Interviewer: One arginine on a target helix meets both antibody chains at once. It belongs to the acyl-[acyl-carrier-protein]--UDP-N-acetylglucosamine O-acyltransferase of Arcobacter sp.

The target sequence is: MGYVHLGHDVIIGNHCILANAATLAGHVELGDYVVVGGMTPIHQFIHIGDYAMIGGASALAQDVPPFCMAEGNRANLRGLNLTGLRRHLEREDINALKSAYRDLFESGQPLKETASRLLEETKNHYVNDLCDFVLKTKRGIPFERKNNDK

The starting antibody Fv is: VH: QVQLVQSGAEVKKPGASVKVSCRASGYTVRNYVMSWVRQAPGQGLEWMGWIQSFFILKDYSQKLQGRVTMTTDTSTNTVYMELRTLQSDDTAVYYCARLEGWFSASLDDDDTDVWGQGTTVTVSS VL: DVVMTQSPLSLPVTLGQPASISCRSSQSLQSDKGINFLNWFQQGPGQSPRRLIYKASKRDSGVPDRFSGSGSGTDFTLKISRVEAEDVGVYYCMQDRETRATFGGGTKVEIK

Co-folded model of the target and the binder:
């Protein structure tokens, strides 16, 4: 991939794809199997978890958890990276992640309390990874909270 | 119903270009990897490349680098493959396909392959 | 690019008998997670291709269970346990371990 720019002290995991004109500012950390779409700047100190995918022409100002997809000029989560997960994980693990994703990001429950609860309840190591990332985030995670009250 | 419909057959002279269209219905092409595969008469399948519009990402076979361009028109749900500087050995049936691959990303929970009907391109002097 | 080599190039079979097709890659198709990125496609006469097998051994939806895939690393096999008349056509392996996919040369299955 051409025209990629990496800032100082960037850490990139294995098997990542950085598409044309992706730009990582200083201290950005990518996990394994991350895809950064074309023409996407990533703000300094951002952490992107394993198997995360970032849409093209996005701009990241917050952390993206593993197994998730984000897009937009102030990028927000768009769901799980289902096709990438189907390529690399078994259906049982993907189903566990779907459930965790709904509890964490779509339920309207407090994010870090939900992550702590799931860590105690689950035996699935991918759900553990997702929840651990949520608990350790320093830049926050860009998701739209649903207002469940009427 | 998921379906890919390609443009009609083309006859070209050496040195010309061809642009084949592939219109999808029943799903959104922006959300999938769209691939092109060709097959010369009596020969096997040759992968040409893919485009993924959501990630603004594409890759082409090494053999065709510099001669092929793949694009997407999301407003018409159509992908295009343009092959330039045609030679007689570019005579083939050209297929578009929705294929999961090494780099496959979809926003939808549907991973079945879908193929167009093929477009015959004949390059003759 | 990864070179994919199939054998045999032509495979005449008797109806109801098994068939076996080999595919070898110039480099490993196995990921660090143990997944093999090898696919099998079928193309009937005058038809567009269709995928039968992905991840070396997983059947696509609607593919009869007489088709099975096996192998890992660089050596892969497609088996048809009992060949039927509709199985006539050309079979291709394809690797998608890399961003640039490559097909094998094909194996033509014919009824004797």
């Amino acid at each position: 991939m051409g025209y990629v720019h990496l800032g100082h002290d960037v850490i990139i995991g294995n098997h990542c794809i950085l598409a044309n004109a992706a730009t990582l500012a200083g201290h950005v950390e990518l996990g394994d199997y991350v895809v950064v779409g074309g023409m996407t700047p990533i703000h300094q100190f951002i952490h992107i978890g394993d198997y995360a995918m970032i849409g093209g022409a996005s701009a990241l100002a917050q952390d993206v958890p593993p197994f998730c997809m984000a897009e937009g000029n102030r990028a927000n989560l768009r769901g799980l990276n289902l096709t990438g997960l189907r390529r690399h994980l078994e259906r049982e693990d993907i189903n566990a992640l779907k459930s965790a994703y709904r509890d964490l990001f779509e339920s309207g429950q407090p994010l870090k309390e939900t992550a702590s609860r799931l860590l105690e309840e689950t035996k699935n190591h991918y759900v553990n990874d997702l929840c651990d990332f949520v608990l350790k985030t320093k830049r926050g995670i860009p998701f739209e909270r649903k207002n469940n009250d009427k | 119903q998921v379906q890919l419909v390609q443009s009609g057959a083309e006859v070209k002279k050496p040195g010309a270009s061809v642009k084949v269209s592939c219109r999808a219905s029943g799903y959104t092409v922006r959300n999938y990897v769209m691939s092109w595969v060709r097959q010369a008469p009596g020969q096997g399948l040759e992968w040409m490349g893919w485009i993924q519009s959501f990630f603004i990402l594409k890759d082409y076979s090494q053999k065709l680098q510099g001669r092929v361009t793949m694009t997407t028109d999301t407003s018409t749900n159509t992908v295009y493959m343009e092959l330039r500087t045609l030679q007689s050995d570019d005579t083939a049936v050209y297929y578009c396909a929705r294929l999961e691959g090494w780099f496959s990303a979809s926003l939808d929970d549907d991973d079945t392959d879908v193929w167009g009907q093929g477009t015959t391109v004949t390059v003759s002097s | 690019d990864v070179v994919m080599t199939q054998s045999p190039l032509s495979l005449p079979v008797t109806l109801g008998q098994p068939a076996s097709i080999s595919c070898r890659s110039s480099q490993s198709l196995q990921s660090d997670k143990g997944i093999n990125f090898l696919n099998w496609f079928q193309q009937g006469p005058g038809q567009s291709p269709r995928r039968l097998i992905y991840k070396a051994s997983k059947r696509d939806s609607g593919v009869p269970d007489r088709f099975s895939g096996s192998g890992s690393g660089t050596d892969f096999t497609l088996k048809i346990s009992r060949v039927e008349a509709e199985d006539v056509g050309v079979y291709y392996c394809m690797q998608d371990r890399e961003t640039r996919a490559t097909f094998g040369g094909g194996t033509k299955v014919e009824i004797k």

Designer: That is R87, beside a patch of strands and loops that includes V35 and M53. Structures and binding changes here all come from prediction, not measurement. Numbering is sequential along each chain, and residues not marked heavy or light are the target's.

Interviewer: Take heavy F55V, in CDR-H2. The phenylalanine lies against V35, M53, I54 and G55, with a backbone hydrogen bond to G38.

Designer: This mutant is a far better predicted binder and becomes the parent sequence. Valine keeps that bond and touches V35, G37 and M53, while heavy F54 reaches M53 and light S31 and K33 reach H88. A compact side chain probably lets the antibody settle more closely.

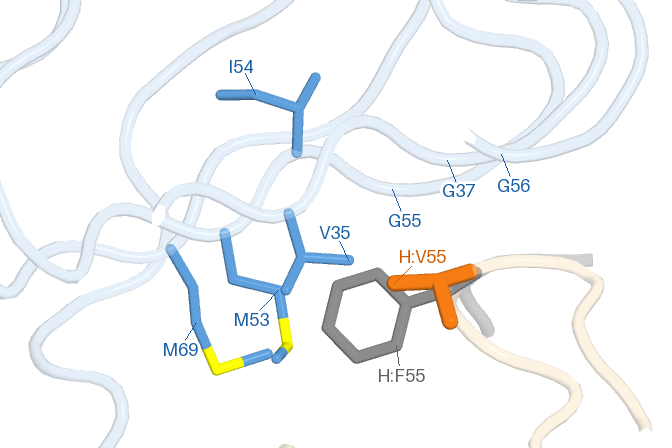
Heavy F55V near V35, G37 and M53, with the old side chain gray, the new one orange and target residues blue. Only one of the repeated predictions is pictured each time, with dashes for its possible hydrogen bonds; the description keeps to bonds found in a majority of the models.

Interviewer: And heavy G101Q, in CDR-H3, where glycine grazes R87?

Designer: The ranking hardly moves, so the parent sequence stays. Glutamine only brushes T83. Heavy W102 gains a backbone bond to G84 while heavy S106 loses one to T83, perhaps an even trade.

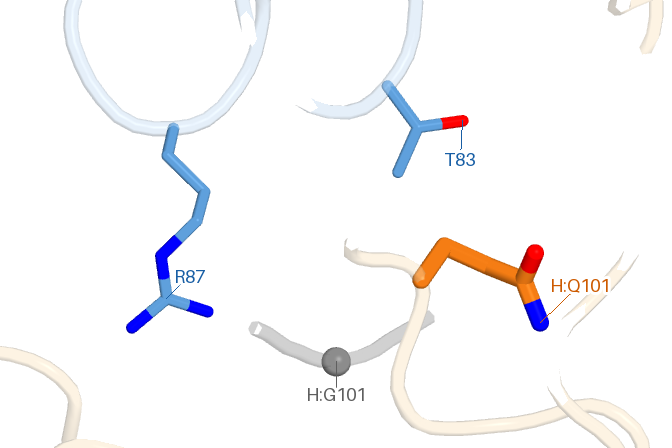
Heavy G101Q with T83 and R87.

Interviewer: Heavy F103 rests on I17 and V35. What does F103K do?

Designer: Predicted binding is weaker. Lysine finds no stable partner, the antibody shifts, and heavy W102 leaves I17 and R87. A charge seems ill suited to this hydrophobic surface.

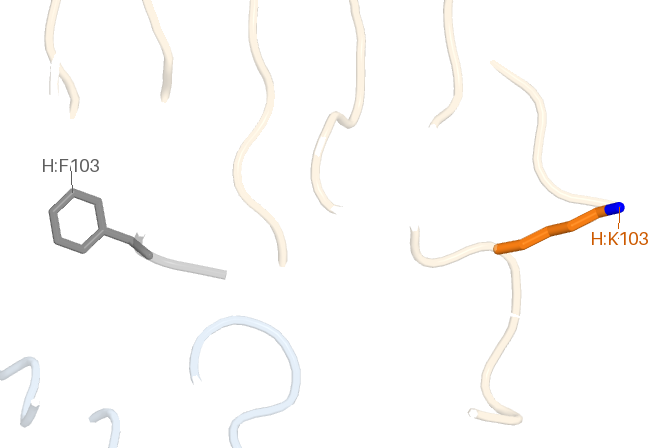
Heavy F103K, with the old binder laid onto the new pose.

Interviewer: Consider heavy V55F + light D32S + light F37M. The valine sits on V35, G37 and M53, the aspartate hydrogen-bonds to H15 and Y33, and the phenylalanine covers R87 and H88.

Designer: It ranks far lower. No reliable binding arrangement emerges, so there are no new contacts to interpret. Restoring the ring at heavy 55 probably hurts, but either light mutation could too.

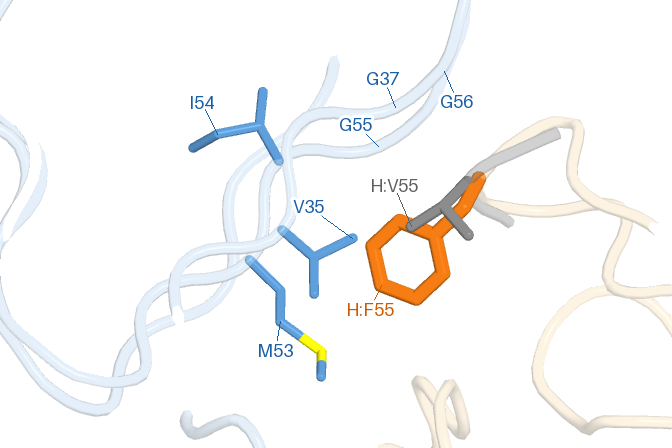
Heavy V55F near V35, G37 and M53.

Interviewer: What about heavy L57N + D111M? The leucine touches M1 and A19, the aspartate R86.

Designer: The modelled interface deteriorates sharply. Asparagine keeps A19 and methionine still meets R86, but the salt bridges from heavy E100 to R86 and heavy D109 to K98 disappear. Removing an acid near these basic residues may be costly, as may making the leucine polar.

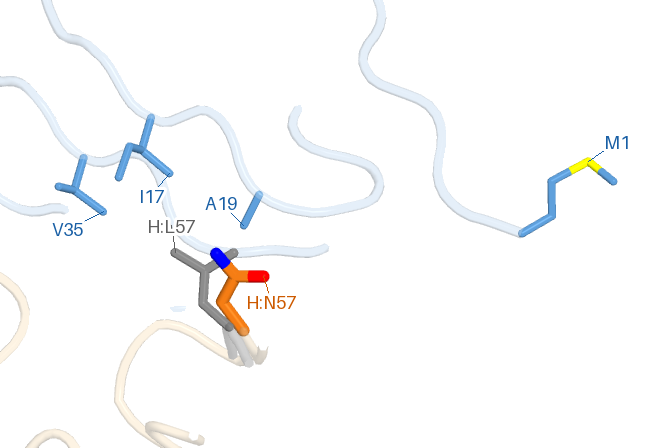
Heavy L57N with M1, I17, A19 and V35.

Interviewer: Light I35, in CDR-L1, leans on H88. How does I35V fare?

Designer: It ranks about level and is not kept. Valine also reaches H88, so the extra carbon looks dispensable.

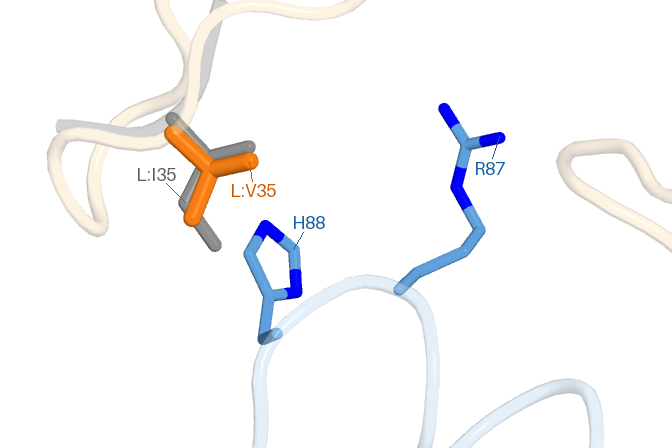
Light I35V with R87 and H88.

Interviewer: Suppose heavy V55F + G101L + T112E. The valine occupies the V35 patch, the glycine skims R87, and the threonine has no lasting contact.

Designer: That is a much poorer predicted binder. Phenylalanine adds I54, leucine only skims R87, and glutamate stays clear of the target. Heavy F54 loses M53 and light S31 loses H88, reversing gains that came with valine. That suggests the ring is responsible, without isolating it.

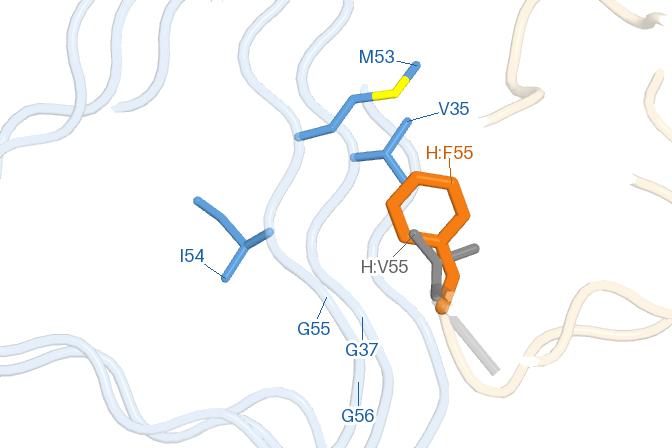
Heavy V55F with V35, G37, M53 and I54.

Interviewer: How about heavy F54K + L107E? The phenylalanine spans M53, G55, M69 and E71, and the leucine meets M69, R78 and G79.

Designer: This one ranks lower. Lysine retains M69 and the backbone bond to G56, while glutamate scarcely reaches R78 and L82. Heavy V55 also slips off V35 and G37. Losing the broad aromatic face is a plausible cause, though both positions changed.

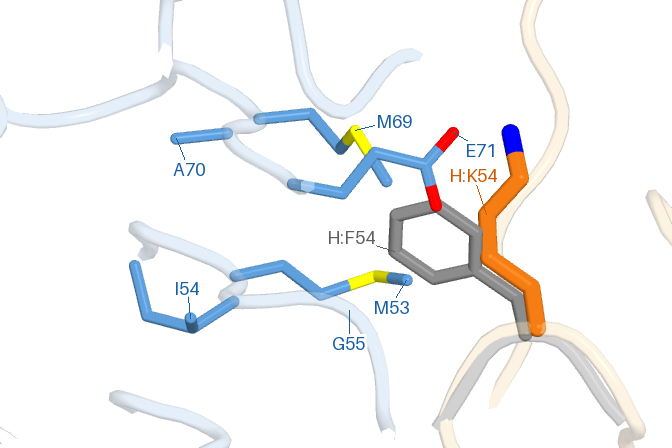
Heavy F54K near M53, M69 and E71.

Interviewer: And heavy Y32N + V55G? The tyrosine just brushes T83, and the valine contacts V35, G37 and M53.

Designer: Predicted binding is much weaker. Asparagine has no consistent contact, and glycine keeps only the G38 backbone bond. Heavy 55 probably needs some hydrophobic bulk, although the tyrosine's loss may contribute.

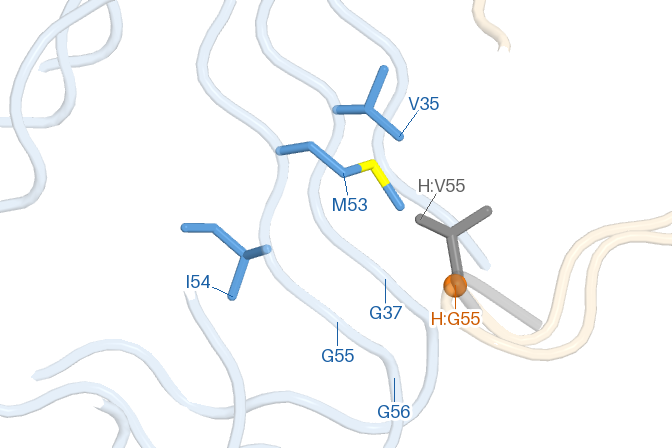
Heavy V55G near V35, G37 and M53.

Interviewer: Heavy L107F replaces the leucine on M69, R78 and G79. What follows?

Designer: The modelled interface is essentially as good as before, and the parent sequence stands. Phenylalanine covers M69 and R78, apparently doing much the same job.

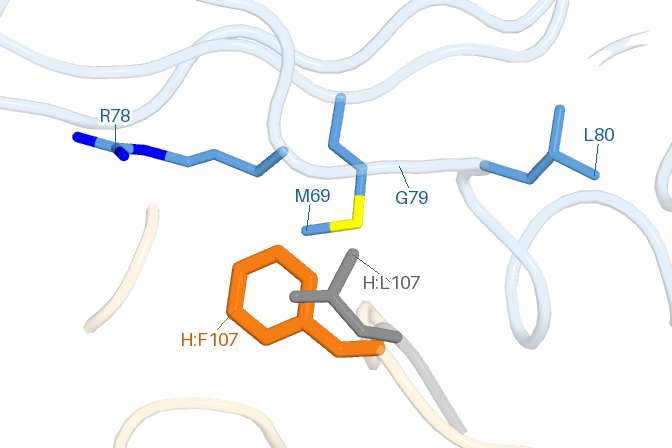
Heavy L107F with M69, R78, G79 and L80.

Interviewer: Take heavy L57K + A105Q. The leucine lies on M1 and A19, the alanine on M53 and M69.

Designer: The mutant falls far down the ranking. Lysine moves to I17, glutamine holds nothing steadily, and heavy D109 loses its salt bridge to K98. Both mutations put long polar side chains at nonpolar contacts, so either could be responsible.

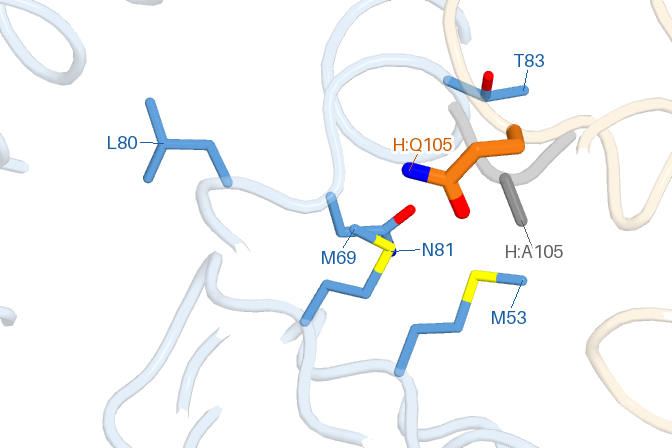
Heavy A105Q near M53, M69 and T83.

Interviewer: What of heavy G101Q + heavy L107E + light A101L? The glycine grazes R87, the leucine meets M69, R78 and G79, and the alanine has no regular target contact.

Designer: The modelled interface improves, making this the parent sequence. Glutamine brushes T83, glutamate brushes L82, and the light leucine stays off the target. Heavy W102 gains V35 and a backbone bond to G84, and heavy D108 bonds to R86, though light K55 loses its packing against R87. CDR-H3 may be seated better, but no single mutation can take the credit.

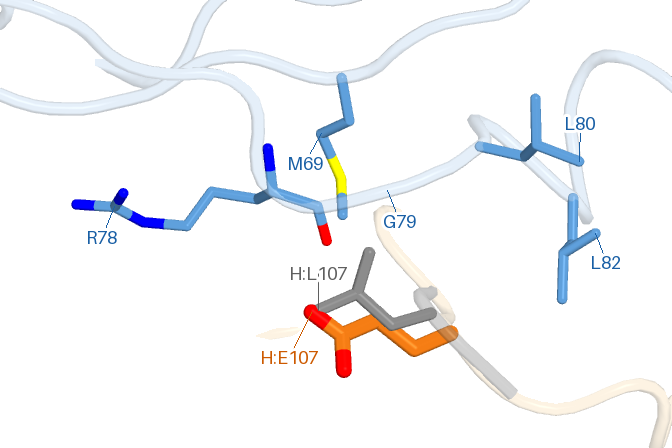
Heavy L107E near M69, R78 and L82.

Interviewer: Consider heavy D109N + light D32F + light I35M. Heavy D109 forms a salt bridge with K98 and a backbone bond to R86, light D32 bonds to H15 and Y33, and light I35 touches H88.

Designer: It is a poorer predicted binder. Asparagine hydrogen-bonds to K98, phenylalanine simply rests on Y33, and methionine keeps H88. Losing the charge pair and the polar bonds is the likely cost.

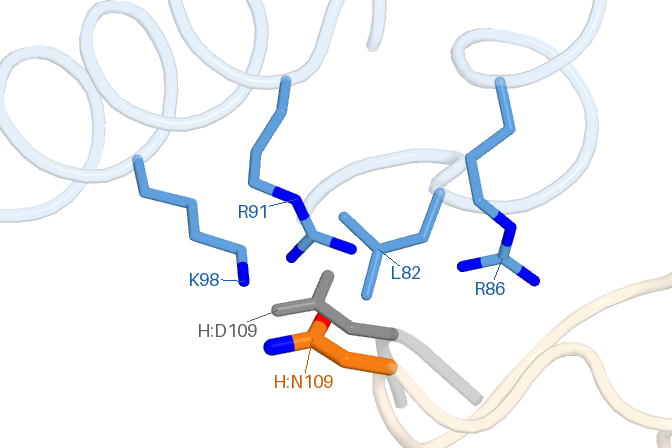
Heavy D109N with L82, R86, R91 and K98.

Interviewer: And heavy S53P + T112E, where neither old residue steadily touches the target?

Designer: Predicted binding is stronger, and both mutations join the parent sequence. Neither new residue engages the target, though light K55 settles against R87 again. Proline might stiffen CDR-H2, and glutamate might suit the basic helix, but the contacts do not establish why.

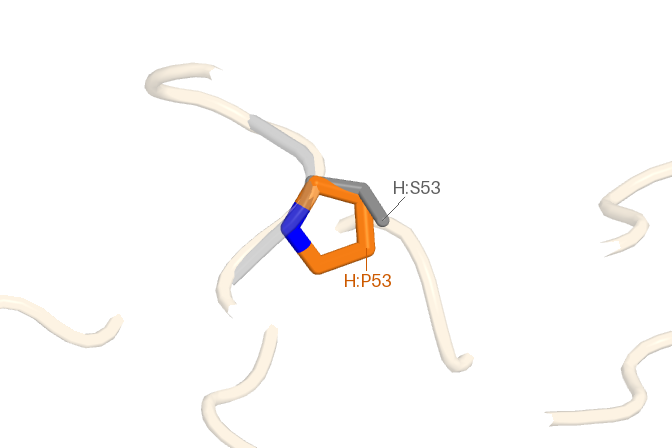
Heavy S53P in close-up.

Interviewer: What happens with heavy F54L + E100Q? The phenylalanine covers M53, G55 and E71, and the glutamate touches T83 and pairs with R86.

Designer: The modelled interface deteriorates. Leucine meets M53 and M69 and keeps the G56 backbone bond, but glutamine loses its hold, and heavy V55 and W102 both leave V35. The missing ring, the missing charge or both could explain it.

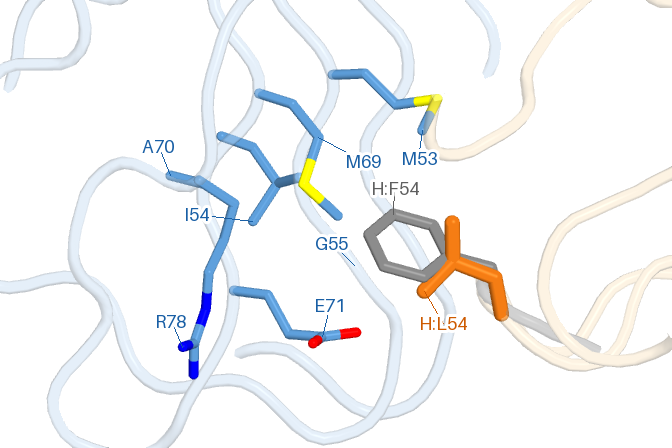
Heavy F54L near M53, G55, M69 and E71.

Interviewer: Which design ranks highest overall?

Designer: The one carrying heavy S53P + F55V + G101Q + L107E + T112E and light A101L. It is a far better predicted binder than the start, with a confidently modelled interface in which heavy E107 now pairs with R78.

Its sequence is: VH: QVQLVQSGAEVKKPGASVKVSCRASGYTVRNYVMSWVRQAPGQGLEWMGWIQPFVILKDYSQKLQGRVTMTTDTSTNTVYMELRTLQSDDTAVYYCARLEQWFSASEDDDDEDVWGQGTTVTVSS VL: DVVMTQSPLSLPVTLGQPASISCRSSQSLQSDKGINFLNWFQQGPGQSPRRLIYKASKRDSGVPDRFSGSGSGTDFTLKISRVEAEDVGVYYCMQDRETRLTFGGGTKVEIK

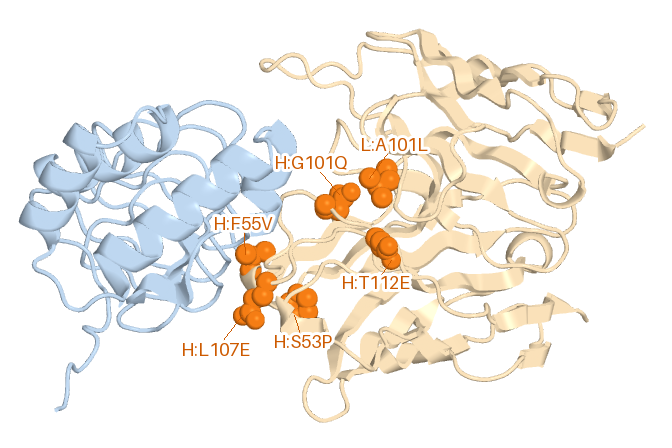
The final complex, with the target pale blue, the binder pale orange and side chains that differ from the start as orange spheres.

Interviewer: So what does this target want from a binder?

Designer: Most clearly, the predictions favor a compact hydrophobic residue at heavy 55, against V35, G37 and M53, and an uncharged, nonpolar one at heavy 103, over I17. Heavy W102 links that surface to R87, while the light chain surrounds R87 and H88.

On evidence from combined mutations, they also favor an aromatic at heavy 54, leucine at heavy 57, and acids at heavy 100, heavy 109 and light 32, facing R86, K98 and the H15 and Y33 pair respectively. Heavy 107 and light 35 allow some variety. They disfavor a ring or glycine at heavy 55, lysine on the hydrophobic patch, and removing the acids that face R86 and K98.